Nanobody variants against a cupin type-1 domain-containing protein

The starting design is a 123-residue nanobody (VHH) modelled against a cupin type-1 domain-containing protein from leotiomyceta. Its CDR3 lies along strands of the target, while CDR2 and nearby framework residues cover a helix and adjoining loops.

Target, possibly one domain of the full protein: MSGLPEPIVYNIKPTKLVPNSPKPLLLYKNVFVRDGKVDATAVFDTFHANDWDVQWVTKYGRQQRSHYHAQTHEVMVVASGPGCIRWGVADLSDDWEKHTYGEAYEEGGLDLKVNVGDLFVIPAGVSHKSYDPAATHIEADCLTGAARGITLENARVAVSELPIRGFVMMGAYPRGFSWTWEEKADTTEEFEAVWSVRNPEFDPVVGSNGGTNKYWKNQQQGYKSTL

Starting design: EVQLVESGGGLVQPGGSLRLSCAASGFTFSLFDSIGWVRRAPGKGEELVARIITEYGVTYYADSVKGRFTISADISKNTAYLQMNSLRVEDTAVYYCARSPLGSSGVPGEIIWGQGTLVTVSS

Modelled complex:
């Protein structure tokens, strides 16, 4: 098919500790790859046109705590890699070696090796941690941006001039939204609020014609057992 | 047929050494595999003893064996190893090799388990 790209779909059910989502995690492969590299300007301009704002570029280290965003959806693009992302489970230890490289995390998750050009559209509530087993540094390092977001001009300049090495991703959110940091929920009642986060008007890659508008449209009520 | 075959178990005195091998057949260890050794002592649950992510050479060891055990992989021989030094009675267990694929995007891999090899440490 020479038309619009079609994502790979992952269904990630709630666990005891994290909501995940009835909306599937979507993976687009290689949409913005040119000559083996991610075209960061194309990413930025396409997301902007679809009402998604790039807010950070981060280089990952040996570990990250597993977390989810309770109030917003997210897109992440692997600009440099490879790296690893564990989806859908909470950590069960404060010891990063045990929760990242050992077994101190919930069962039922999805471990993926990720490569340059992988692009994930992440529903609110889907737990994830990104880590680079090859890194010499422990913690992620935000190369540009923050929770405040990045203006279009600043983000394009910052990314175009970075010597991107190691495991690096660009992160974006629907316009007007910003991430918060949740690691575990206290009760499952909190899950319903997360699952109620409104779908974006446009998929970050394909806009109106597929992606979230195809795969998320029937999931707005979540996992409610009664009405 | 896809399988892992462990060898090298046996009876050893405390303070001794053994080297376990885990040979793959029907598939080749890839750069993206995680190879682990899991042990089950009588009446106890499973414990991940050591793990290697073969592409990166990154290792993990349980606190109970850190400094005494060394995991390695030789991709050219399609084999992973667990060198066990300074063995203690509490290391007595059946040791299983497991391959946990780090799934490629779009296709989750299956865990492949060996059938186990018994290590007995007693004086």
């Amino acid at each position: 098919m020479s038309g619009l790209p079609e994502p790979i779909v992952y269904n990630i059910k709630p666990t005891k500790l994290v909501p995940n989502s009835p909306k599937p995690l979507l993976l687009y492969k290689n949409v913005f790859v040119r000559d083996g590299k991610v075209d960061a300007t194309a990413v930025f301009d396409t997301f902007h046109a679809n009402d998604w704002d790039v807010q950070w570029v981060t280089k990952y280290g040996r570990q990250q705590r597993s977390h989810y965003h309770a109030q917003t959806h997210e897109v992440m693009v692997v600009a440099s890699g490879p790296g690893c992302i564990r989806w859908g489970v909470a950590d069960l230890s404060d010891d990063w070696e045990k929760h990242t490289y050992g077994e101190a995390y919930e069962e039922g998750g999805l471990d993926l090796k990720v490569n340059v050009g992988d692009l994930f559209v992440i529903p609110a509530g889907v737990s994830h941690k990104s880590y680079d087993p090859a890194a010499t540094h422990i913690e992620a390092d935000c190369l540009t941006g923050a929770a405040r977001g990045i203006t279009l001009e600043n983000a394009r300049v910052a990314v175009s001039e970075l010597p991107i090495r190691g495991f690096v991703m660009m992160g974006a959110y629907p316009r007007g939204f910003s991430w918060t940091w949740e690691e575990k929920a206290d009760t499952t009642e909190e899950f319903e609020a997360v699952w109620s986060v409104r779908n974006p008007e446009f998929d970050p890659v394909v806009g109106s014609n597929g992606g979230t508008n195809k795969y998320w449209k029937n999931q707005q009520q979540g996992y409610k057992s009664t009405l | 047929e896809v399988q892992l075959v462990e060898s090298g178990g046996g009876l050893v005195q405390p303070g001794g050494s053994l080297r376990l091998s885990c040979a793959a057949s029907g598939f080749t260890f890839s750069l993206f595999d995680s190879i682990g050794w899991v042990r089950r002592a009588p009446g106890k649950g499973e414990e991940l003893v050591a793990r290697i992510i073969t592409e990166y050479g990154v290792t993990y060891y349980a606190d109970s064996v850190k400094g005494r055990f060394t995991i390695s992989a030789d991709i050219s021989k399609n084999t992973a190893y667990l060198q066990m030094n300074s063995l203690r009675v509490e290391d007595t267990a059946v040791y299983y090799c497991a391959r946990s694929p780090l799934g490629s995007s779009g296709v989750p891999g299956e865990i492949i388990w060996g059938q186990g090899t018994l290590v007995t440490v007693s004086s």

Residues are numbered sequentially along each chain, not by an antibody scheme. All structures and changes in binding are computational predictions, and none was measured in an experiment.

In the binder's CDR2, Ile53, Tyr56, Val58 and Tyr60 cover the patch around target Tyr101 and Pro133. Binder Phe32, Glu55 and Leu102 meet at target Lys113, and binder Gly103 forms backbone hydrogen bonds with target Asp111 and Lys113. From the framework, Asp63 and Lys66 form salt bridges with target Lys98 and Glu97, respectively. Every replacement below is made in the binder, on the best design so far.

The first design carries S105D/P108T in CDR3. Ser105 touches target Lys29 and hydrogen-bonds to Asp118, and Pro108 rests on target Leu110. By the model, this design is more likely to bind than the start, and both replacements are kept. Asp105 trades the hydrogen bond for a salt bridge with Lys29, while Thr108 stays against Leu110. The charge pair may help, but its effect cannot be separated from that of removing the proline.

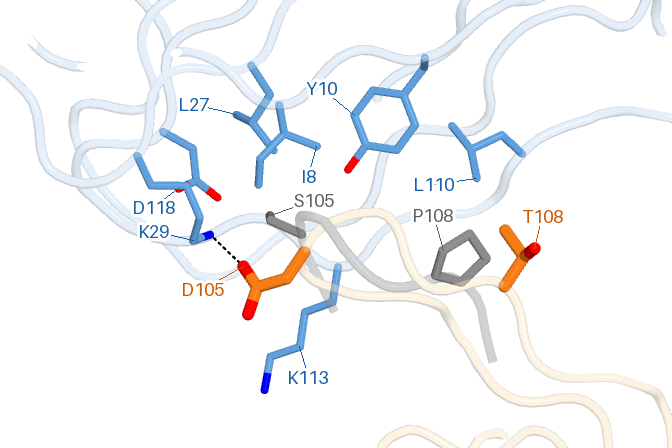
S105D/P108T near target Lys29, Leu110 and Asp118, with old side chains in gray, new ones in orange and target residues in blue. In every panel, a dashed line is a polar contact in that particular model; the discussion ignores those that don't recur across predictions.

V58F replaces a CDR2 valine that sits against target Tyr101 and Pro133. The result is a large predicted loss, and valine stays. The model no longer places the binder with confidence, perhaps because a phenyl ring needs more room than those two target rings leave.

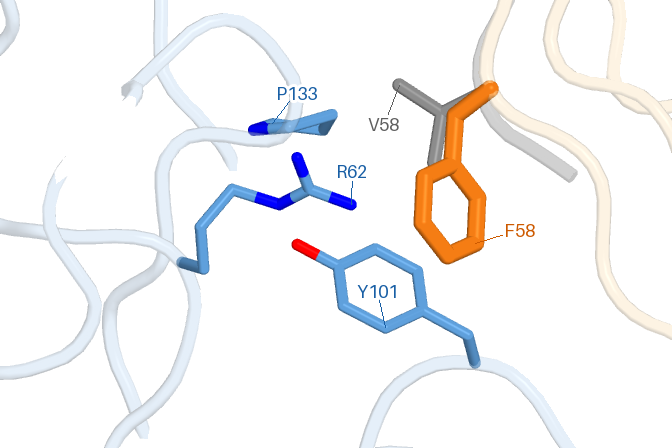
V58F with target Arg62, Tyr101 and Pro133.

Y56F removes the hydroxyl from a CDR2 tyrosine in contact with target Pro133 and Ala134. The model rates this design less likely to bind, so it is set aside. Phe56 still touches Pro133 but meets target Cys84 in place of Ala134, and binder Ile53 loses contact with Pro133. The hydroxyl may help position the ring, and with it the neighbouring side chains.

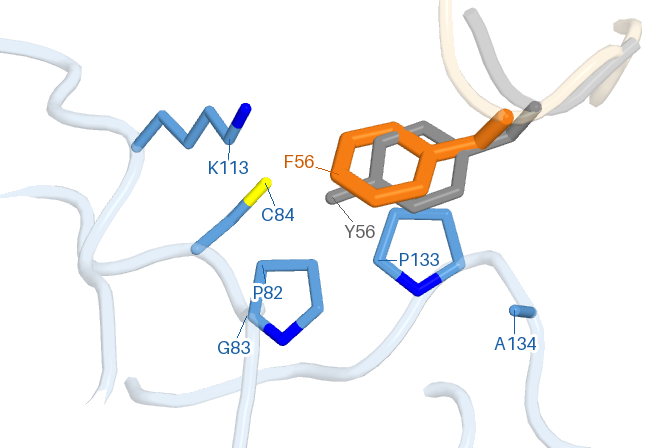
Y56F with target Cys84, Pro133 and Ala134.

L102R puts arginine in CDR3, where leucine lies across target Asp111, Leu112 and Lys113 in the best design so far. Binding is predicted to be far less likely, and leucine is retained. No reliable arrangement of the complex emerges. A long, positive side chain beside Lys113 could both repel it and spoil the leucine's packing.

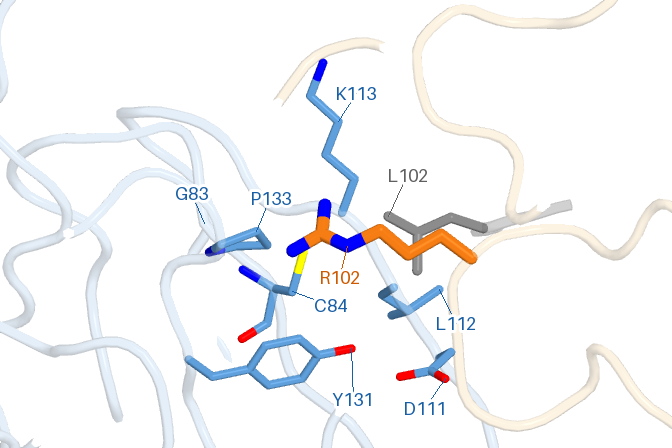
L102R, laid onto the earlier design's pose, with target Asp111, Leu112 and Lys113.

L102E/S104V changes the same leucine along with Ser104, a CDR3 residue with no consistent target contact. This pair brings a large predicted loss and is dropped. The binder's position is too uncertain to assign contacts. Losing nonpolar packing at position 102 would fit the arginine result, although the valine may also disturb the loop.

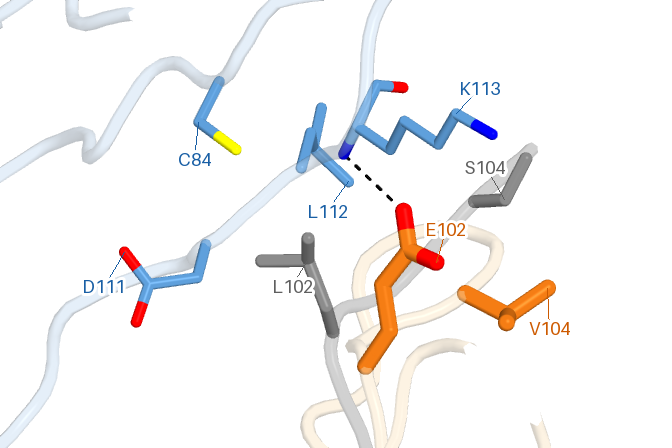
L102E/S104V with target Cys84, Asp111, Leu112 and Lys113.

I53L moves the branch point of a CDR2 side chain that rests on target Tyr101 and Pro133. It gives a predicted gain and becomes the best design so far. Leu53 touches the same residues, so the contacts do not explain the change; leucine's shape may simply fit the rings better.

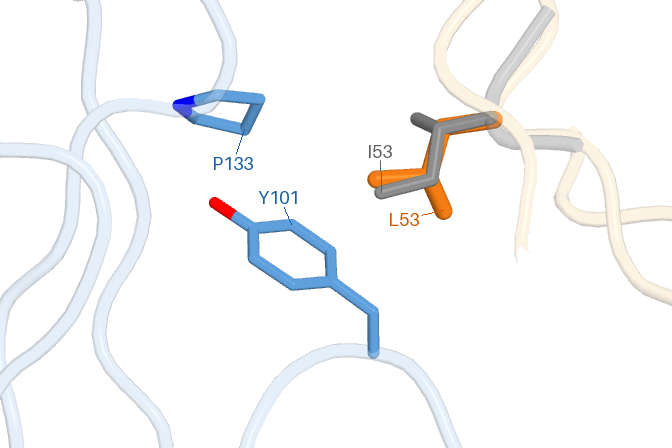
I53L with target Tyr101 and Pro133.

L102D/G103Y alters both the leucine lying across target Asp111 to Lys113 and the glycine bonded to that strand's backbone. The design is less likely to bind, by the model, and is not carried forward. Asp102 touches only Lys113, Tyr103 merely grazes the strand without the backbone bonds, and binder Asp105 loses its salt bridge to target Lys29. CDR3 appears to loosen from the strand, though either replacement could be responsible.

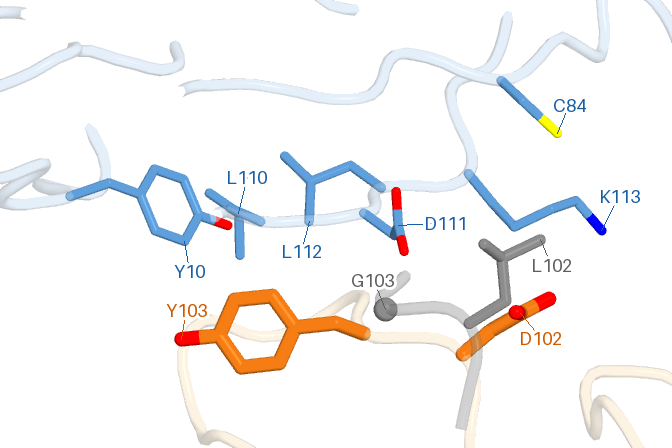
L102D/G103Y with target Asp111, Leu112 and Lys113.

V58F is next combined with Leu53, which shares the valine's contacts with target Tyr101 and Pro133. The predicted loss is again large, and the replacement is discarded. With no dependable pose in either setting, the difficulty probably lies with phenylalanine at this position, whichever neighbour it has.

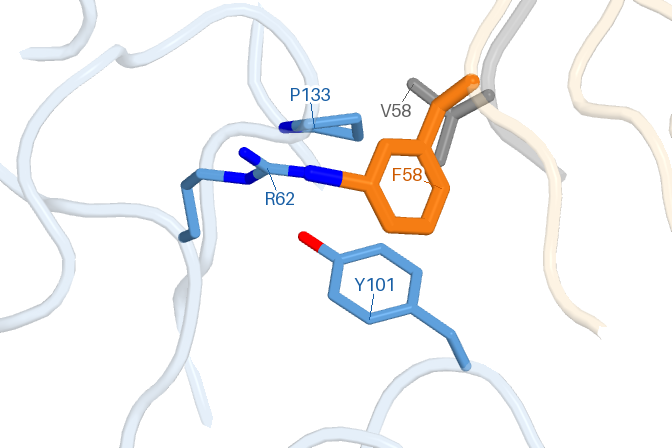
V58F with target Arg62, Tyr101 and Pro133.

L102Y/G106I enlarges two CDR3 residues: Leu102, on target Asp111 to Lys113, and Gly106, whose backbone hydrogen-bonds to target Tyr10. A predicted loss follows, and neither replacement is kept. Tyr102 touches Lys113 and bonds to its backbone, but binder Gly103 loses its own bonds to the strand. Ile106 gives up the Tyr10 bond and only brushes target Leu112. Added bulk at either site may shift the loop out of register.

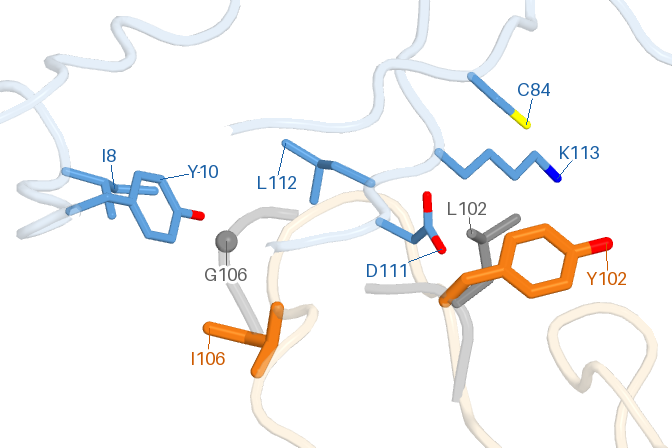
L102Y/G106I with target Tyr10, Asp111, Leu112 and Lys113.

V58W places tryptophan where the CDR2 valine meets target Tyr101 and Pro133. The model finds this design much less likely to bind, and valine remains. The complex cannot be modelled confidently, which, as with phenylalanine, suggests a space too small for an aromatic side chain.

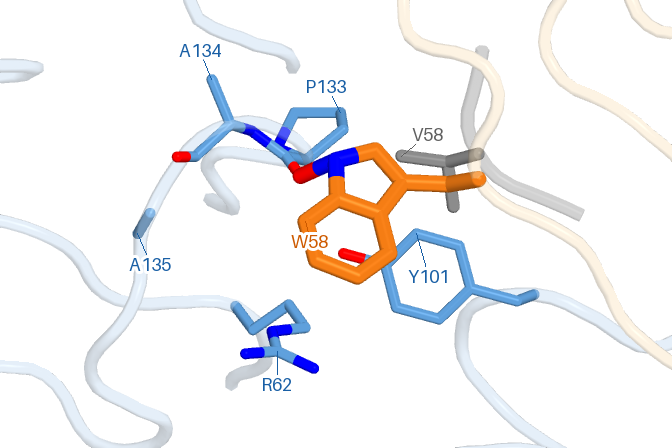
V58W with target Arg62, Tyr101, Pro133 and Ala134.

G103P replaces the CDR3 glycine whose backbone pairs with target Asp111 and Lys113. The outcome is a predicted gain, and proline is carried forward. Pro103, which has no amide hydrogen to donate, loses the Asp111 bond but keeps the one to Lys113. Binder Ser104 now touches Lys113 and makes a backbone hydrogen bond to target Lys29, while binder Asp105 parts from Lys29. Binder Arg51 also regains a bond, present at the start, to the backbone of target Tyr101. Proline may hold the loop in a shape that more than repays the lost contacts.

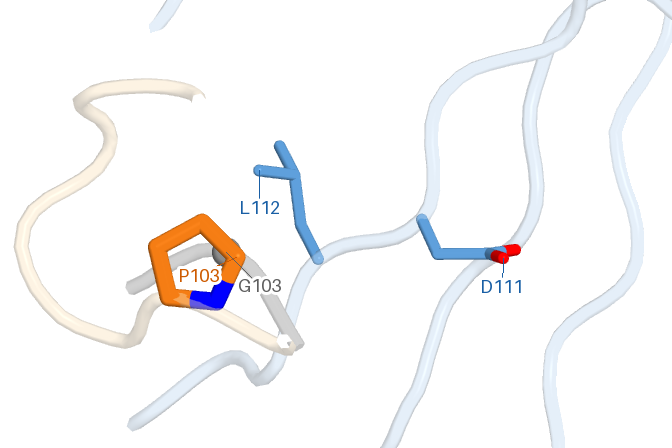
G103P with target Asp111 and Leu112.

L53I/V58M changes two CDR2 residues that both lie on target Tyr101 and Pro133. Binding becomes far less likely, by the model, so Leu53 and Val58 stay. The predicted pose is unreliable. Because earlier designs sit on the target with Ile53, the longer methionine is the likelier cause, but it is not tested alone.

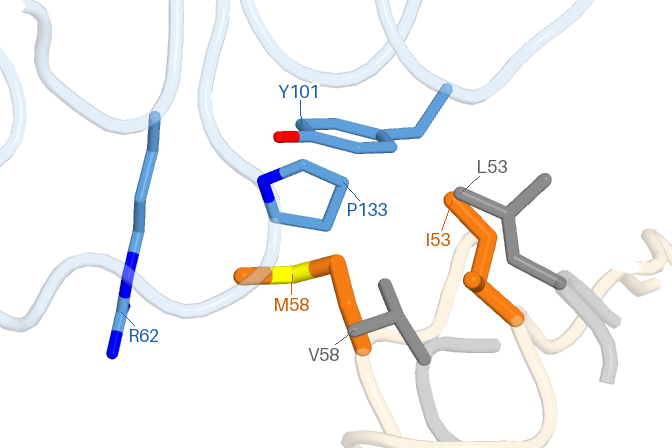
L53I/V58M with target Arg62, Tyr101 and Pro133.

F32D/E55D changes two partners of target Lys113: Phe32 in CDR1 leans on it, and Glu55 in CDR2 forms a salt bridge with it. The predicted gain is large, making this the best design so far. Both aspartates form salt bridges with Lys113, and the backbone of binder Leu31 adds a hydrogen bond to it as Leu102 loses touch with it. Binder Pro103 now contacts target Leu112, and binder Lys66 recovers its starting salt bridge with target Glu97. Surrounding the lysine's positive charge with oxygen atoms plausibly explains the gain, although neither replacement can be credited alone.

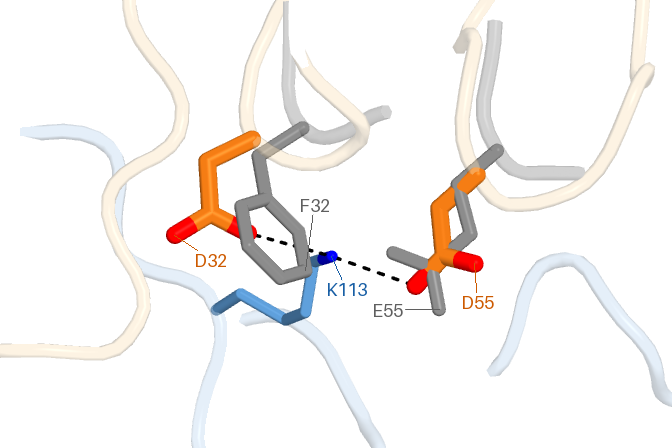
F32D/E55D with target Lys113.

S104D adds a negative charge in CDR3, where serine touches target Lys113 and makes a backbone hydrogen bond to target Lys29. It produces a large predicted loss, and serine is retained. Asp104 keeps both contacts, and binder Leu102 returns to Lys113. However, binder Leu31 loses its bond to Lys113, and binder Pro103 and Thr108 separate from target Leu112 and Tyr10, respectively. The aspartate's own contacts do not explain the loss; another carboxylate may upset the arrangement around a lysine that already has acidic partners.

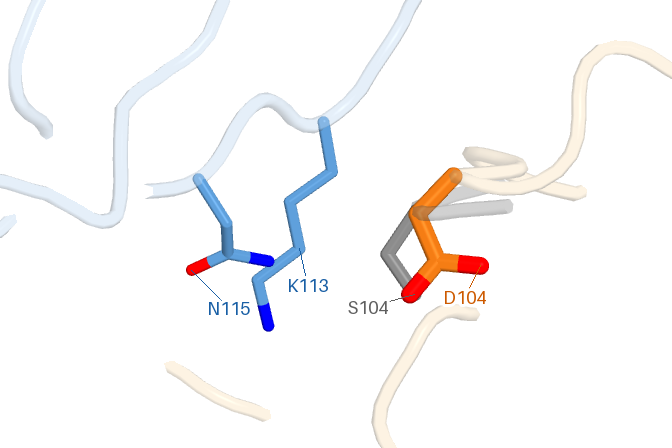
S104D with target Lys113 and Asn115.

The best design overall carries F32D/I53L/E55D/G103P/S105D/P108T. Its interface is predicted with confidence, and by the model it is far more likely to bind than the start.

Final design: EVQLVESGGGLVQPGGSLRLSCAASGFTFSLDDSIGWVRRAPGKGEELVARILTDYGVTYYADSVKGRFTISADISKNTAYLQMNSLRVEDTAVYYCARSPLPSDGVTGEIIWGQGTLVTVSS

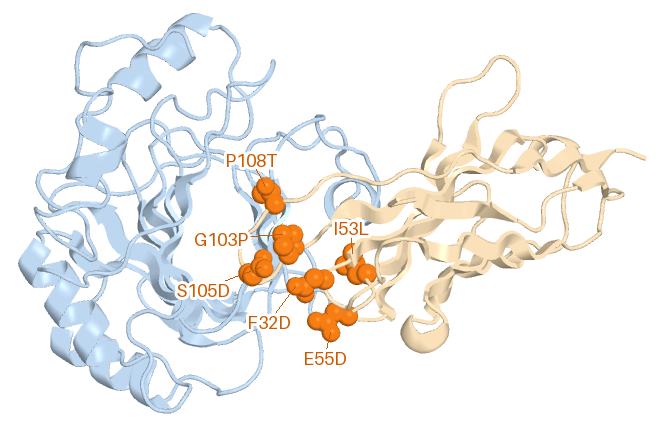
The whole final complex, with the target in pale blue, the binder in pale orange and side chains that differ from the start as orange spheres.

For this target, the predictions favor a binder that engages both Lys113 and the patch formed by Tyr101 and Pro133. At the lysine, they favor short acidic side chains together at binder positions 32 and 55. At the patch, they favor leucine at 53, tyrosine at 56 and a compact valine at 58; binder Tyr60 and the framework salt bridges sit alongside but are never varied. Along the target strand from Asp111 to Lys113, the preferred CDR3 has a nonpolar leucine at 102, a proline at 103 that preserves backbone pairing with Lys113, and a neutral serine at 104. Binder Asp105 and Thr108 are supported only as a pair. The predictions argue against larger side chains at 58, removal of the hydroxyl at 56, charge at 102, a further acid at 104, and bulky CDR3 combinations that break the backbone pairing at 103.